Side-chain substitutions in a nanobody against a PadR C-terminal domain protein

A helical surface that mixes aliphatic side chains with carboxylates and arginines poses two demands at once. A binder must cover the nonpolar groups closely, yet leave each charged group with either water or a polar partner. The site considered here is of this kind, and belongs to a transcription regulator PadR C-terminal domain-containing protein from Pseudonocardia.

The target sequence, which may be one domain of the protein, is: MHPHRLEQLVASVPAGITDDQRSRLDAHVETADGCRARIERVRGDLRRALDGQGGDALDLACELDGLERVQQRVDGWLTALVDELSRARHSAHYGDGVPV

The starting binder is a nanobody (VHH): EVQLVESGGGLVKPGGSLRLSCAASGRGFSKSVIAWFRQAPGKEREFVSAILTNGNTIYADSVKGRFTISRDNAKNSLYLQMNSLRAEDTAVYYCAALRPVYSRGGLIRLLYWGQGTLVTVSS

Folding the sequences together gives this model.
Amino acid sequence: MHPHRLEQLVASVPAGITDDQRSRLDAHVETADGCRARIERVRGDLRRALDGQGGDALDLACELDGLERVQQRVDGWLTALVDELSRARHSAHYGDGVPV
Amino acid sequence: EVQLVESGGGLVKPGGSLRLSCAASGRGFSKSVIAWFRQAPGKEREFVSAILTNGNTIYADSVKGRFTISRDNAKNSLYLQMNSLRAEDTAVYYCAALRPVYSRGGLIRLLYWGQGTLVTVSS
Repeated sequence: MHPHRLEQLVASVPAGITDDQRSRLDAHVETADGCRARIERVRGDLRRALDGQGGDALDLACELDGLERVQQRVDGWLTALVDELSRARHSAHYGDGVPV
Repeated sequence: EVQLVESGGGLVKPGGSLRLSCAASGRGFSKSVIAWFRQAPGKEREFVSAILTNGNTIYADSVKGRFTISRDNAKNSLYLQMNSLRAEDTAVYYCAALRPVYSRGGLIRLLYWGQGTLVTVSS
């Protein structure tokens, strides 16, 4: 996930989430950003291999393929958590003030 | 196991176009990184292009902008559209598939090669 999009997604999380919810969010963000950083490193290695500066381009392409598949899962988990936190805050708000 | 058969090679004039096909049989085509390589006479085999399982593509600088790799998982086929062909593109072109297999000992990469198809670019 692009860093700008990651920032936008995190900024969409409602104020007033619990410390436990914040800790879960921070862990998912760290995992997503770490995955992105590894992909950037492998892309750099692949560029060098394509320029004849060592490495095996097909092996690096295979590694990149695996990392991009992991990234889809990790970004999906983060997006689902943000959606959950948004719904929980919304439900709790209405539940606190809605007639019994 | 994957079996790979290339086709579409031939003689073409400089500036011309040619489309290579790679027909795959066996299991795991859609789960493989598929690539084209080429080997000119007296030279080492070189990477040309790859397509990842998510559809992302990779090109050697020497072919970027002239060649287009594509995949049709329904037909178990890989294609290389070659435009603006040059004499230095003359080579035997090979299709290759690299399939990651995860085991208790970690990642194993299974590599399969086709037999090759000859492309000659000459006046």

Residues are numbered sequentially along each chain, not by an antibody scheme. All structures, and all gains, losses and neutral results, are computed rather than measured. Each candidate carries one mutation in the nanobody and is compared with the baseline, the best design up to that point.

The first candidate, L98I in CDR3, is predicted to bind worse. In the baseline, leucine rests against target L58 and C62, while the isoleucine variant cannot be placed reliably on the target. Since the two residues are isomers, the loss suggests that the position of the side-chain branch matters.

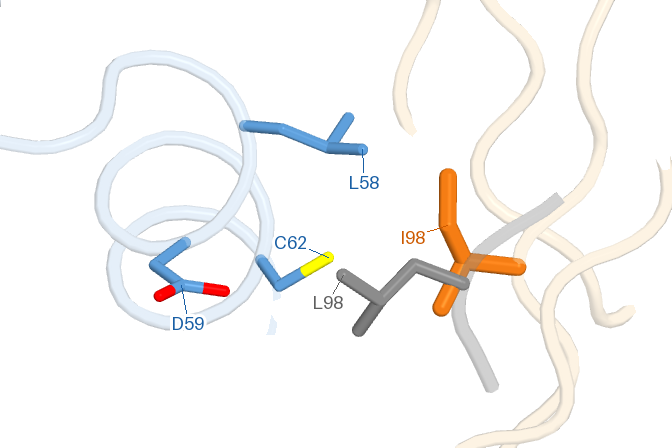
Mutation L98I beside target L58, D59 and C62, with the old side chain in gray, the new one in orange and target residues in blue. These views use one predicted model apiece and draw its polar contacts as dashes; the text goes by what most predictions agree on, which may be fewer bonds.

A35Y, in CDR1, gives a large predicted loss. Alanine only grazes target L58, and no dependable model of the complex emerges with tyrosine. The space around the methyl group is probably too small for an aromatic ring.

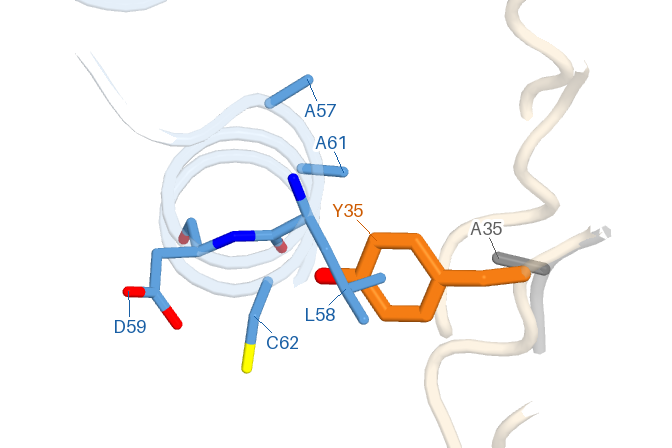
The A35Y variant laid onto the earlier design's pose, with target A57, L58, D59, A61 and C62.

In CDR3, R109N is predicted to weaken binding greatly. Arginine lies against target C62, and with asparagine the binding mode becomes uncertain. A short, neutral amide may lack both the reach of arginine and its attraction to this acidic region.

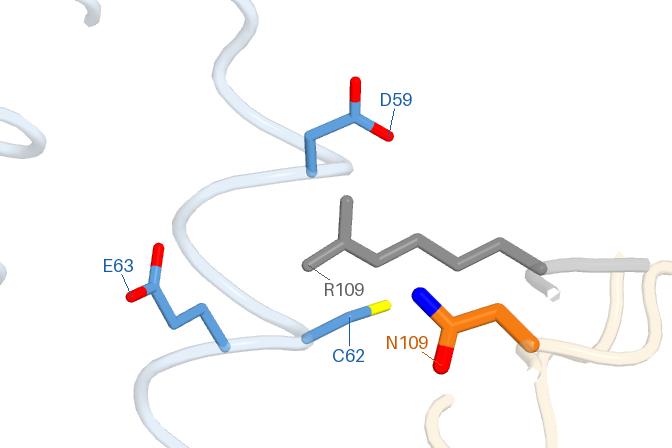
Mutation R109N near target D59, C62 and E63.

R109L, at the same position, is far inferior by the score. Leucine could in principle supply a nonpolar contact with target C62, but this candidate also has no well-defined pose. Hydrocarbon alone does not seem to replace a long, cationic side chain, and the starting design remains the baseline.

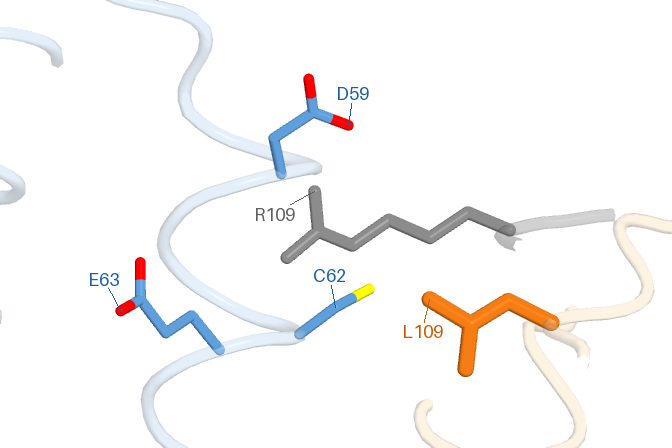
Mutation R109L near target D59, C62 and E63.

The CDR2 mutation N56E is predicted to bind better. Asparagine forms a hydrogen bond to target E68, whereas glutamate makes a salt bridge with target R43. The new carboxylate still lies close to target E68, so the ion pair apparently outweighs both the lost hydrogen bond and the repulsion between like charges. N56E enters the baseline.

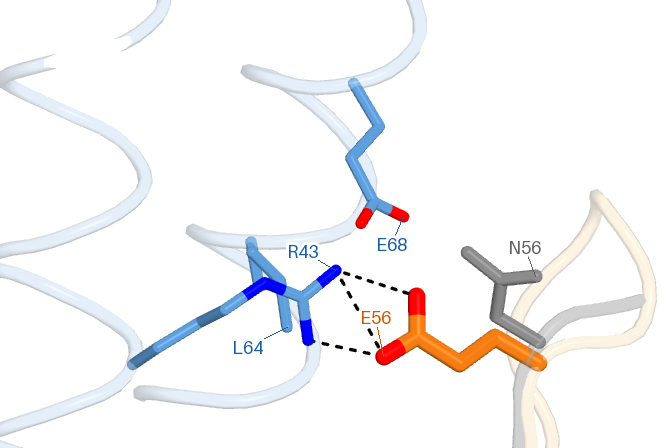
Mutation N56E with target R43, L64 and E68.

I58Y, also in CDR2, is predicted to be strongly deleterious. Isoleucine covers a nonpolar patch formed by target L46, L50 and A61. Tyrosine keeps the two leucine contacts and exchanges target A61 for L64, while binder K31 gains a backbone hydrogen bond to target R69. These contacts do not explain the loss, although a hydroxyl drawn out of water into hydrocarbon surroundings could.

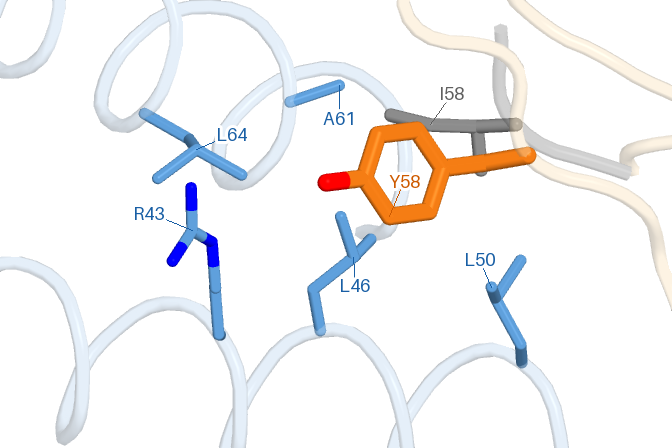
Mutation I58Y among target R43, L46, L50, A61 and L64.

With V33L in CDR1, the nanobody is predicted to bind far worse. Valine fits against target A61, C62 and D65, on adjacent turns of a helix, and the leucine variant yields no trustworthy complex. If that fit is already close, one more carbon may be enough to hold the surfaces apart.

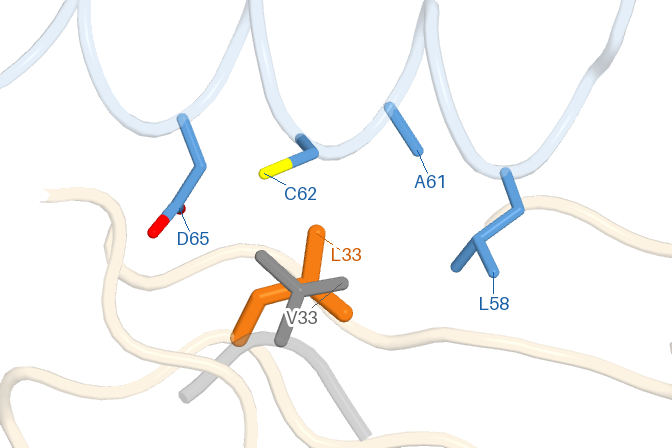
Mutation V33L with target L58, A61, C62 and D65.

The neighbouring CDR1 mutation, I34L, brings a predicted gain. Neither side chain touches the target consistently, so direct contacts offer no explanation. This position usually points into the nanobody core, where a change of shape might adjust the flanking binder residues V33 and A35. The baseline now carries I34L as well as N56E.

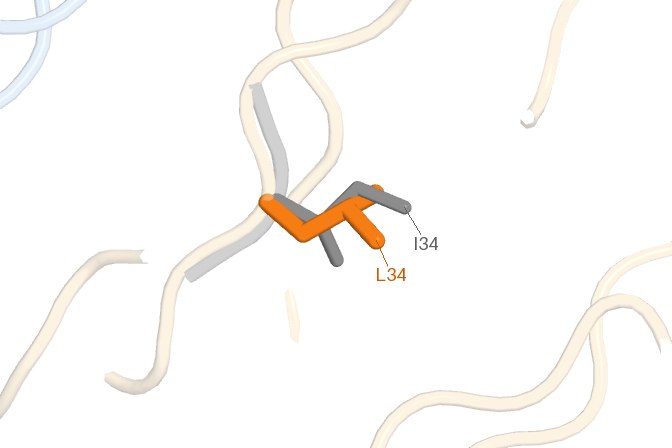
Mutation I34L, with no target residue close enough to be drawn.

L52H, in CDR2, is predicted to weaken binding sharply. Leucine lies across target L64 and D65, and the histidine variant cannot be positioned with confidence. A flat, polar imidazole is presumably a poorer partner for the target leucine than an aliphatic group is.

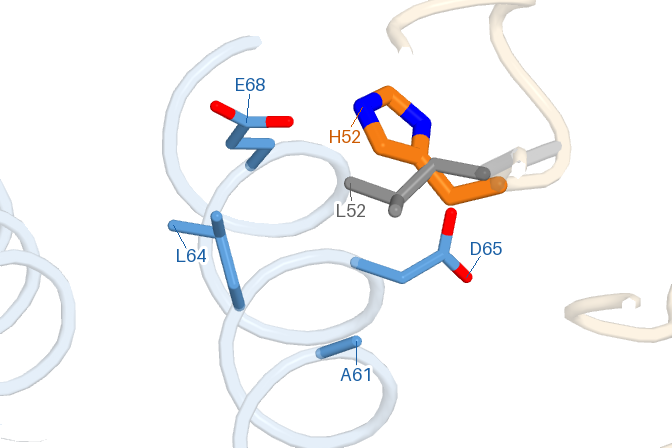
The L52H variant laid onto the earlier design's pose, with target A61, L64, D65 and E68.

The CDR3 mutation P100H is predicted to be beneficial. Proline only brushes target C62, while histidine packs against it and forms a hydrogen bond to target D59. Elsewhere, binder V33 gains contact with target A61 and binder A35 with target L58, although binder R109 leaves target C62. The imidazole seems to suit this spot by offering both a packing surface and a donor for a carboxylate. P100H joins the baseline.

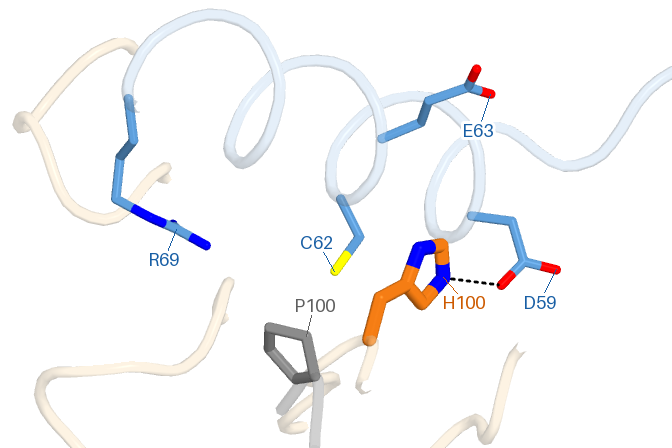
Mutation P100H with target D59, C62, E63 and R69.

Reversing a CDR3 charge with R109E produces a predicted loss. In the current baseline, arginine lies against target D59 and forms a salt bridge with it. Glutamate gives up both interactions and sets a negative charge beside that aspartate. Taken with the asparagine and leucine candidates, this points to a preference for a long, positively charged side chain.

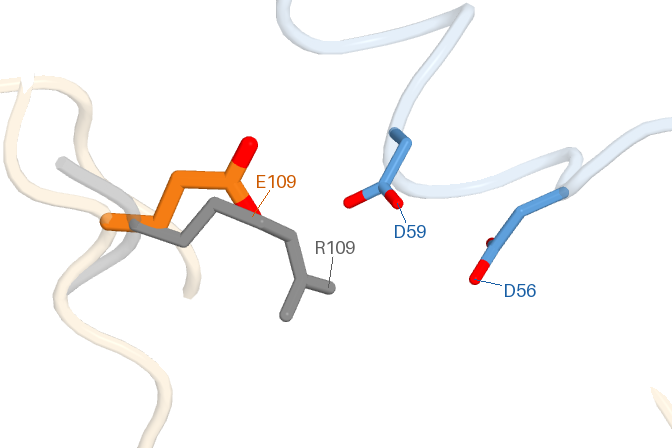
Mutation R109E near target D56 and D59.

I58F, in CDR2, is predicted to be neutral. Like tyrosine, phenylalanine keeps target L46 and L50 and trades target A61 for L64. Binder L52 picks up target A61, and the binder's framework residue D61 gains a main-chain hydrogen bond with target L50 and a contact with target D51. A ring is thus tolerated, which casts suspicion on the tyrosine hydroxyl, though the two candidates come from different baselines. Isoleucine is retained.

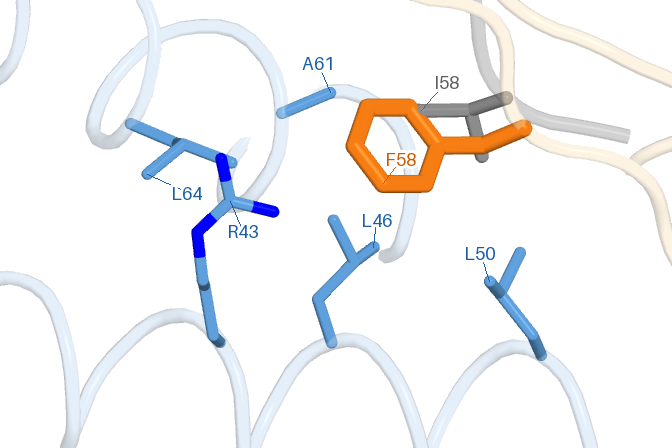
Mutation I58F among target R43, L46, L50, A61 and L64.

The candidate with T53Y in CDR2 is inferior by the score. Threonine packs against target D65, hydrogen-bonds to target D65 and R69, and makes a further backbone hydrogen bond to the aspartate. Only the backbone bond survives with tyrosine, whose hydroxyl probably sits too far from the main chain to serve the same partners.

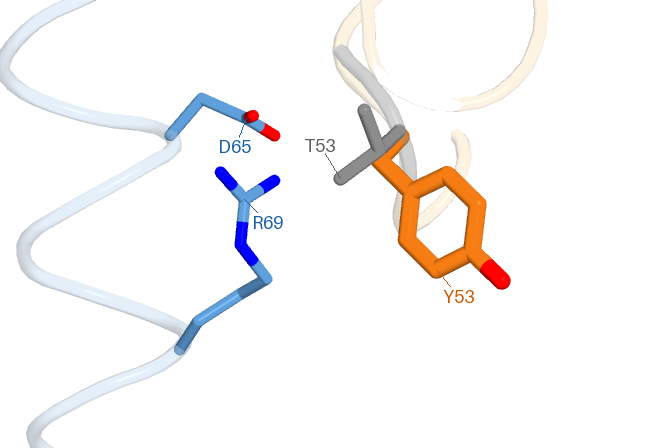
Mutation T53Y with target D65 and R69.

L98D, in CDR3, leaves predicted binding about the same. Leucine now touches target L58, D59 and C62. Aspartate keeps the contacts with target L58 and C62 but brings a like charge near target D59, a cost perhaps offset by a new salt bridge from binder R109 to target D56. Aspartate branches at the same carbon as leucine, unlike isoleucine, so shape may count for more than hydrophobicity here. The baseline keeps leucine.

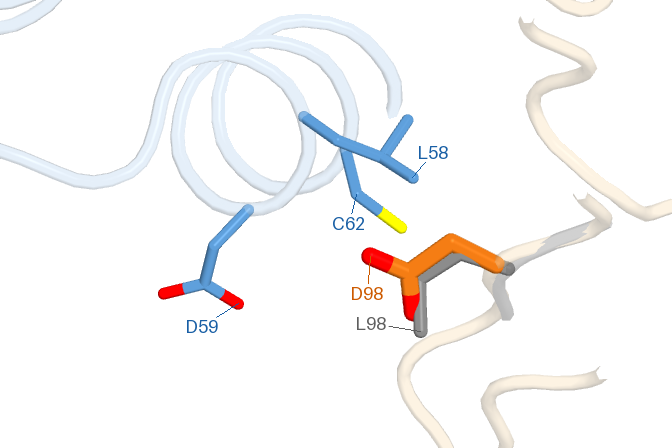
Mutation L98D beside target L58, D59 and C62.

For A50N in CDR2, the predicted loss is large. Alanine makes marginal contact with target A61. Asparagine skims target A57, L58 and A61 without settling against any of them, and binder I58 loses its contact with target A61. The amide likely crowds a nonpolar area that has no side chain to satisfy its hydrogen-bonding groups.

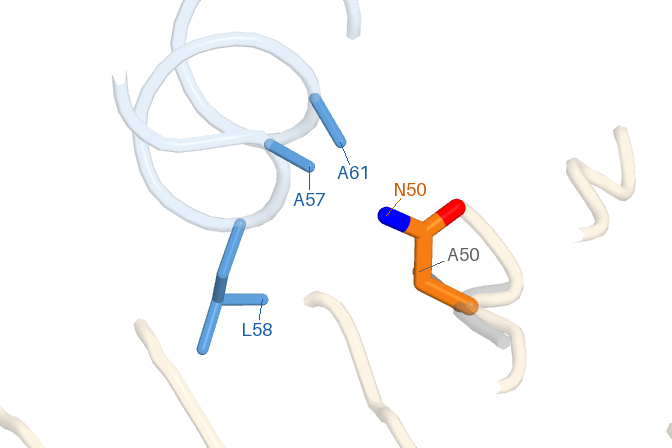
Mutation A50N with target A57, L58 and A61.

L98W, in CDR3, is predicted to bind much worse. Of leucine's target partners L58, D59 and C62, tryptophan keeps only the cysteine. Binder L52 gains target A61, but binder V33 loses it, binder A35 parts from target L58, and the salt bridge from binder R109 to target D59 breaks. The indole appears to displace its neighbours, consistent with a site that accepts roughly the size and shape of leucine.

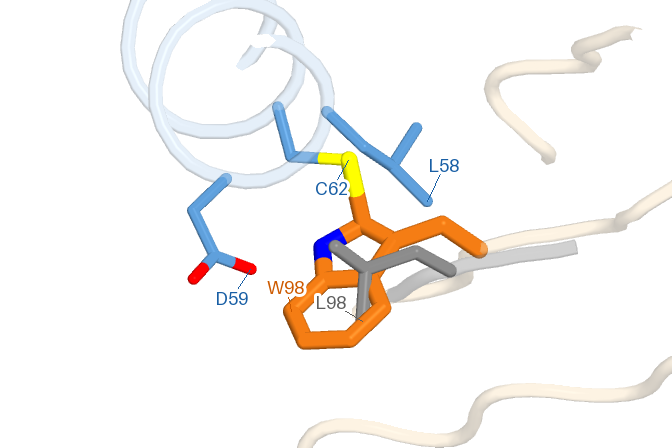
Mutation L98W beside target L58, D59 and C62.

Further along CDR3, L111W is predicted to be highly deleterious. Leucine scarcely reaches target L58, whereas tryptophan presses against target L58 and C62, and the nanobody shifts on the helix. Binder K31 gains a backbone hydrogen bond to target R69, and binder F47 and L98 meet target L58 and D65, respectively. However, binder V33 loses target A61 and C62, and binder A35 loses target L58. The new contacts seem a poor exchange for the close fit of CDR1.

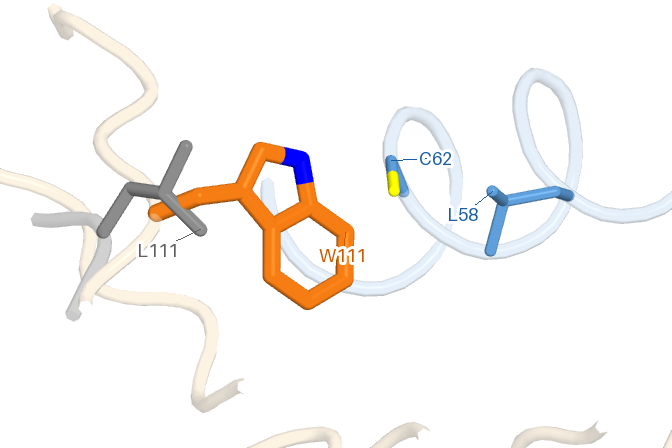
Mutation L111W with target L58 and C62, the old binder laid onto the new pose.

S32Y, in CDR1, is about equal to the baseline by the score. Neither serine nor tyrosine makes lasting contact with the target, which probably explains why the added bulk is tolerated. Binder V33 loses its contact with target A61 at no evident cost, and the mutation is not carried forward.

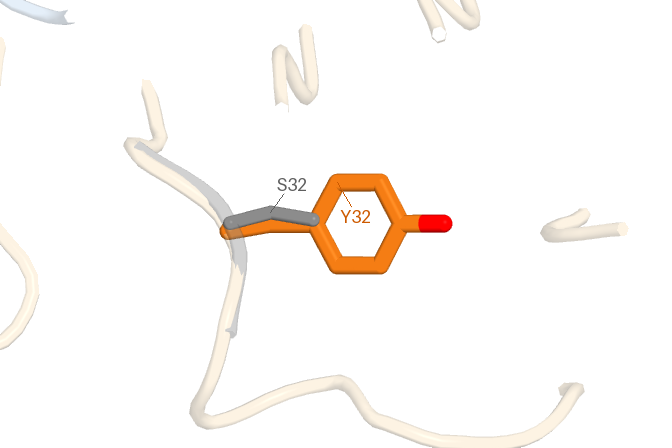
Mutation S32Y, with no target residue close enough to be drawn.

The best design overall combines I34L, N56E and P100H. It is predicted to bind far better than the starting nanobody, and its interface is modelled with confidence.

Its sequence is: EVQLVESGGGLVKPGGSLRLSCAASGRGFSKSVLAWFRQAPGKEREFVSAILTNGETIYADSVKGRFTISRDNAKNSLYLQMNSLRAEDTAVYYCAALRHVYSRGGLIRLLYWGQGTLVTVSS

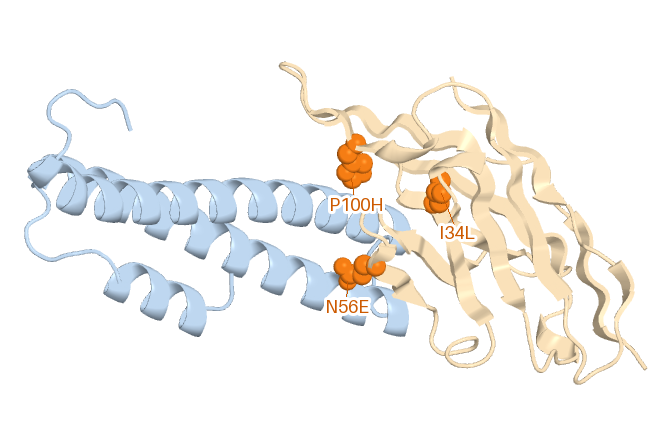
The whole final complex, with the target in pale blue, the binder in pale orange and the side chains changed by I34L, N56E and P100H as orange spheres.

For this target, the predictions favor compact side chains over the helix face that bears L58, A61 and C62. On the binder, that means valine at 33, alanine at 35 and 50, and a leucine-like shape at 98. The surrounding nonpolar surface is covered by binder L52, by isoleucine or phenylalanine at 58, and by the framework residues F37 and F47, which are not varied here. Leucine is preferred to isoleucine at binder position 34, apparently for an indirect reason.

Around this centre, the predictions favor well-placed partners for the target's charges. Binder H100 and R109 serve target D59, binder T53 serves target D65 and R69, binder N54 hydrogen-bonds to target E68, and binder E56 pairs with target R43. They disfavor added bulk at binder positions 33, 35, 50, 53, 98 and 111, isoleucine at 98, histidine at 52, tyrosine at 58 and the loss of arginine at 109. A nearby like charge appears tolerable when a new salt bridge accompanies it, whereas extra contact area gained by disturbing the central fit is predicted to weaken binding.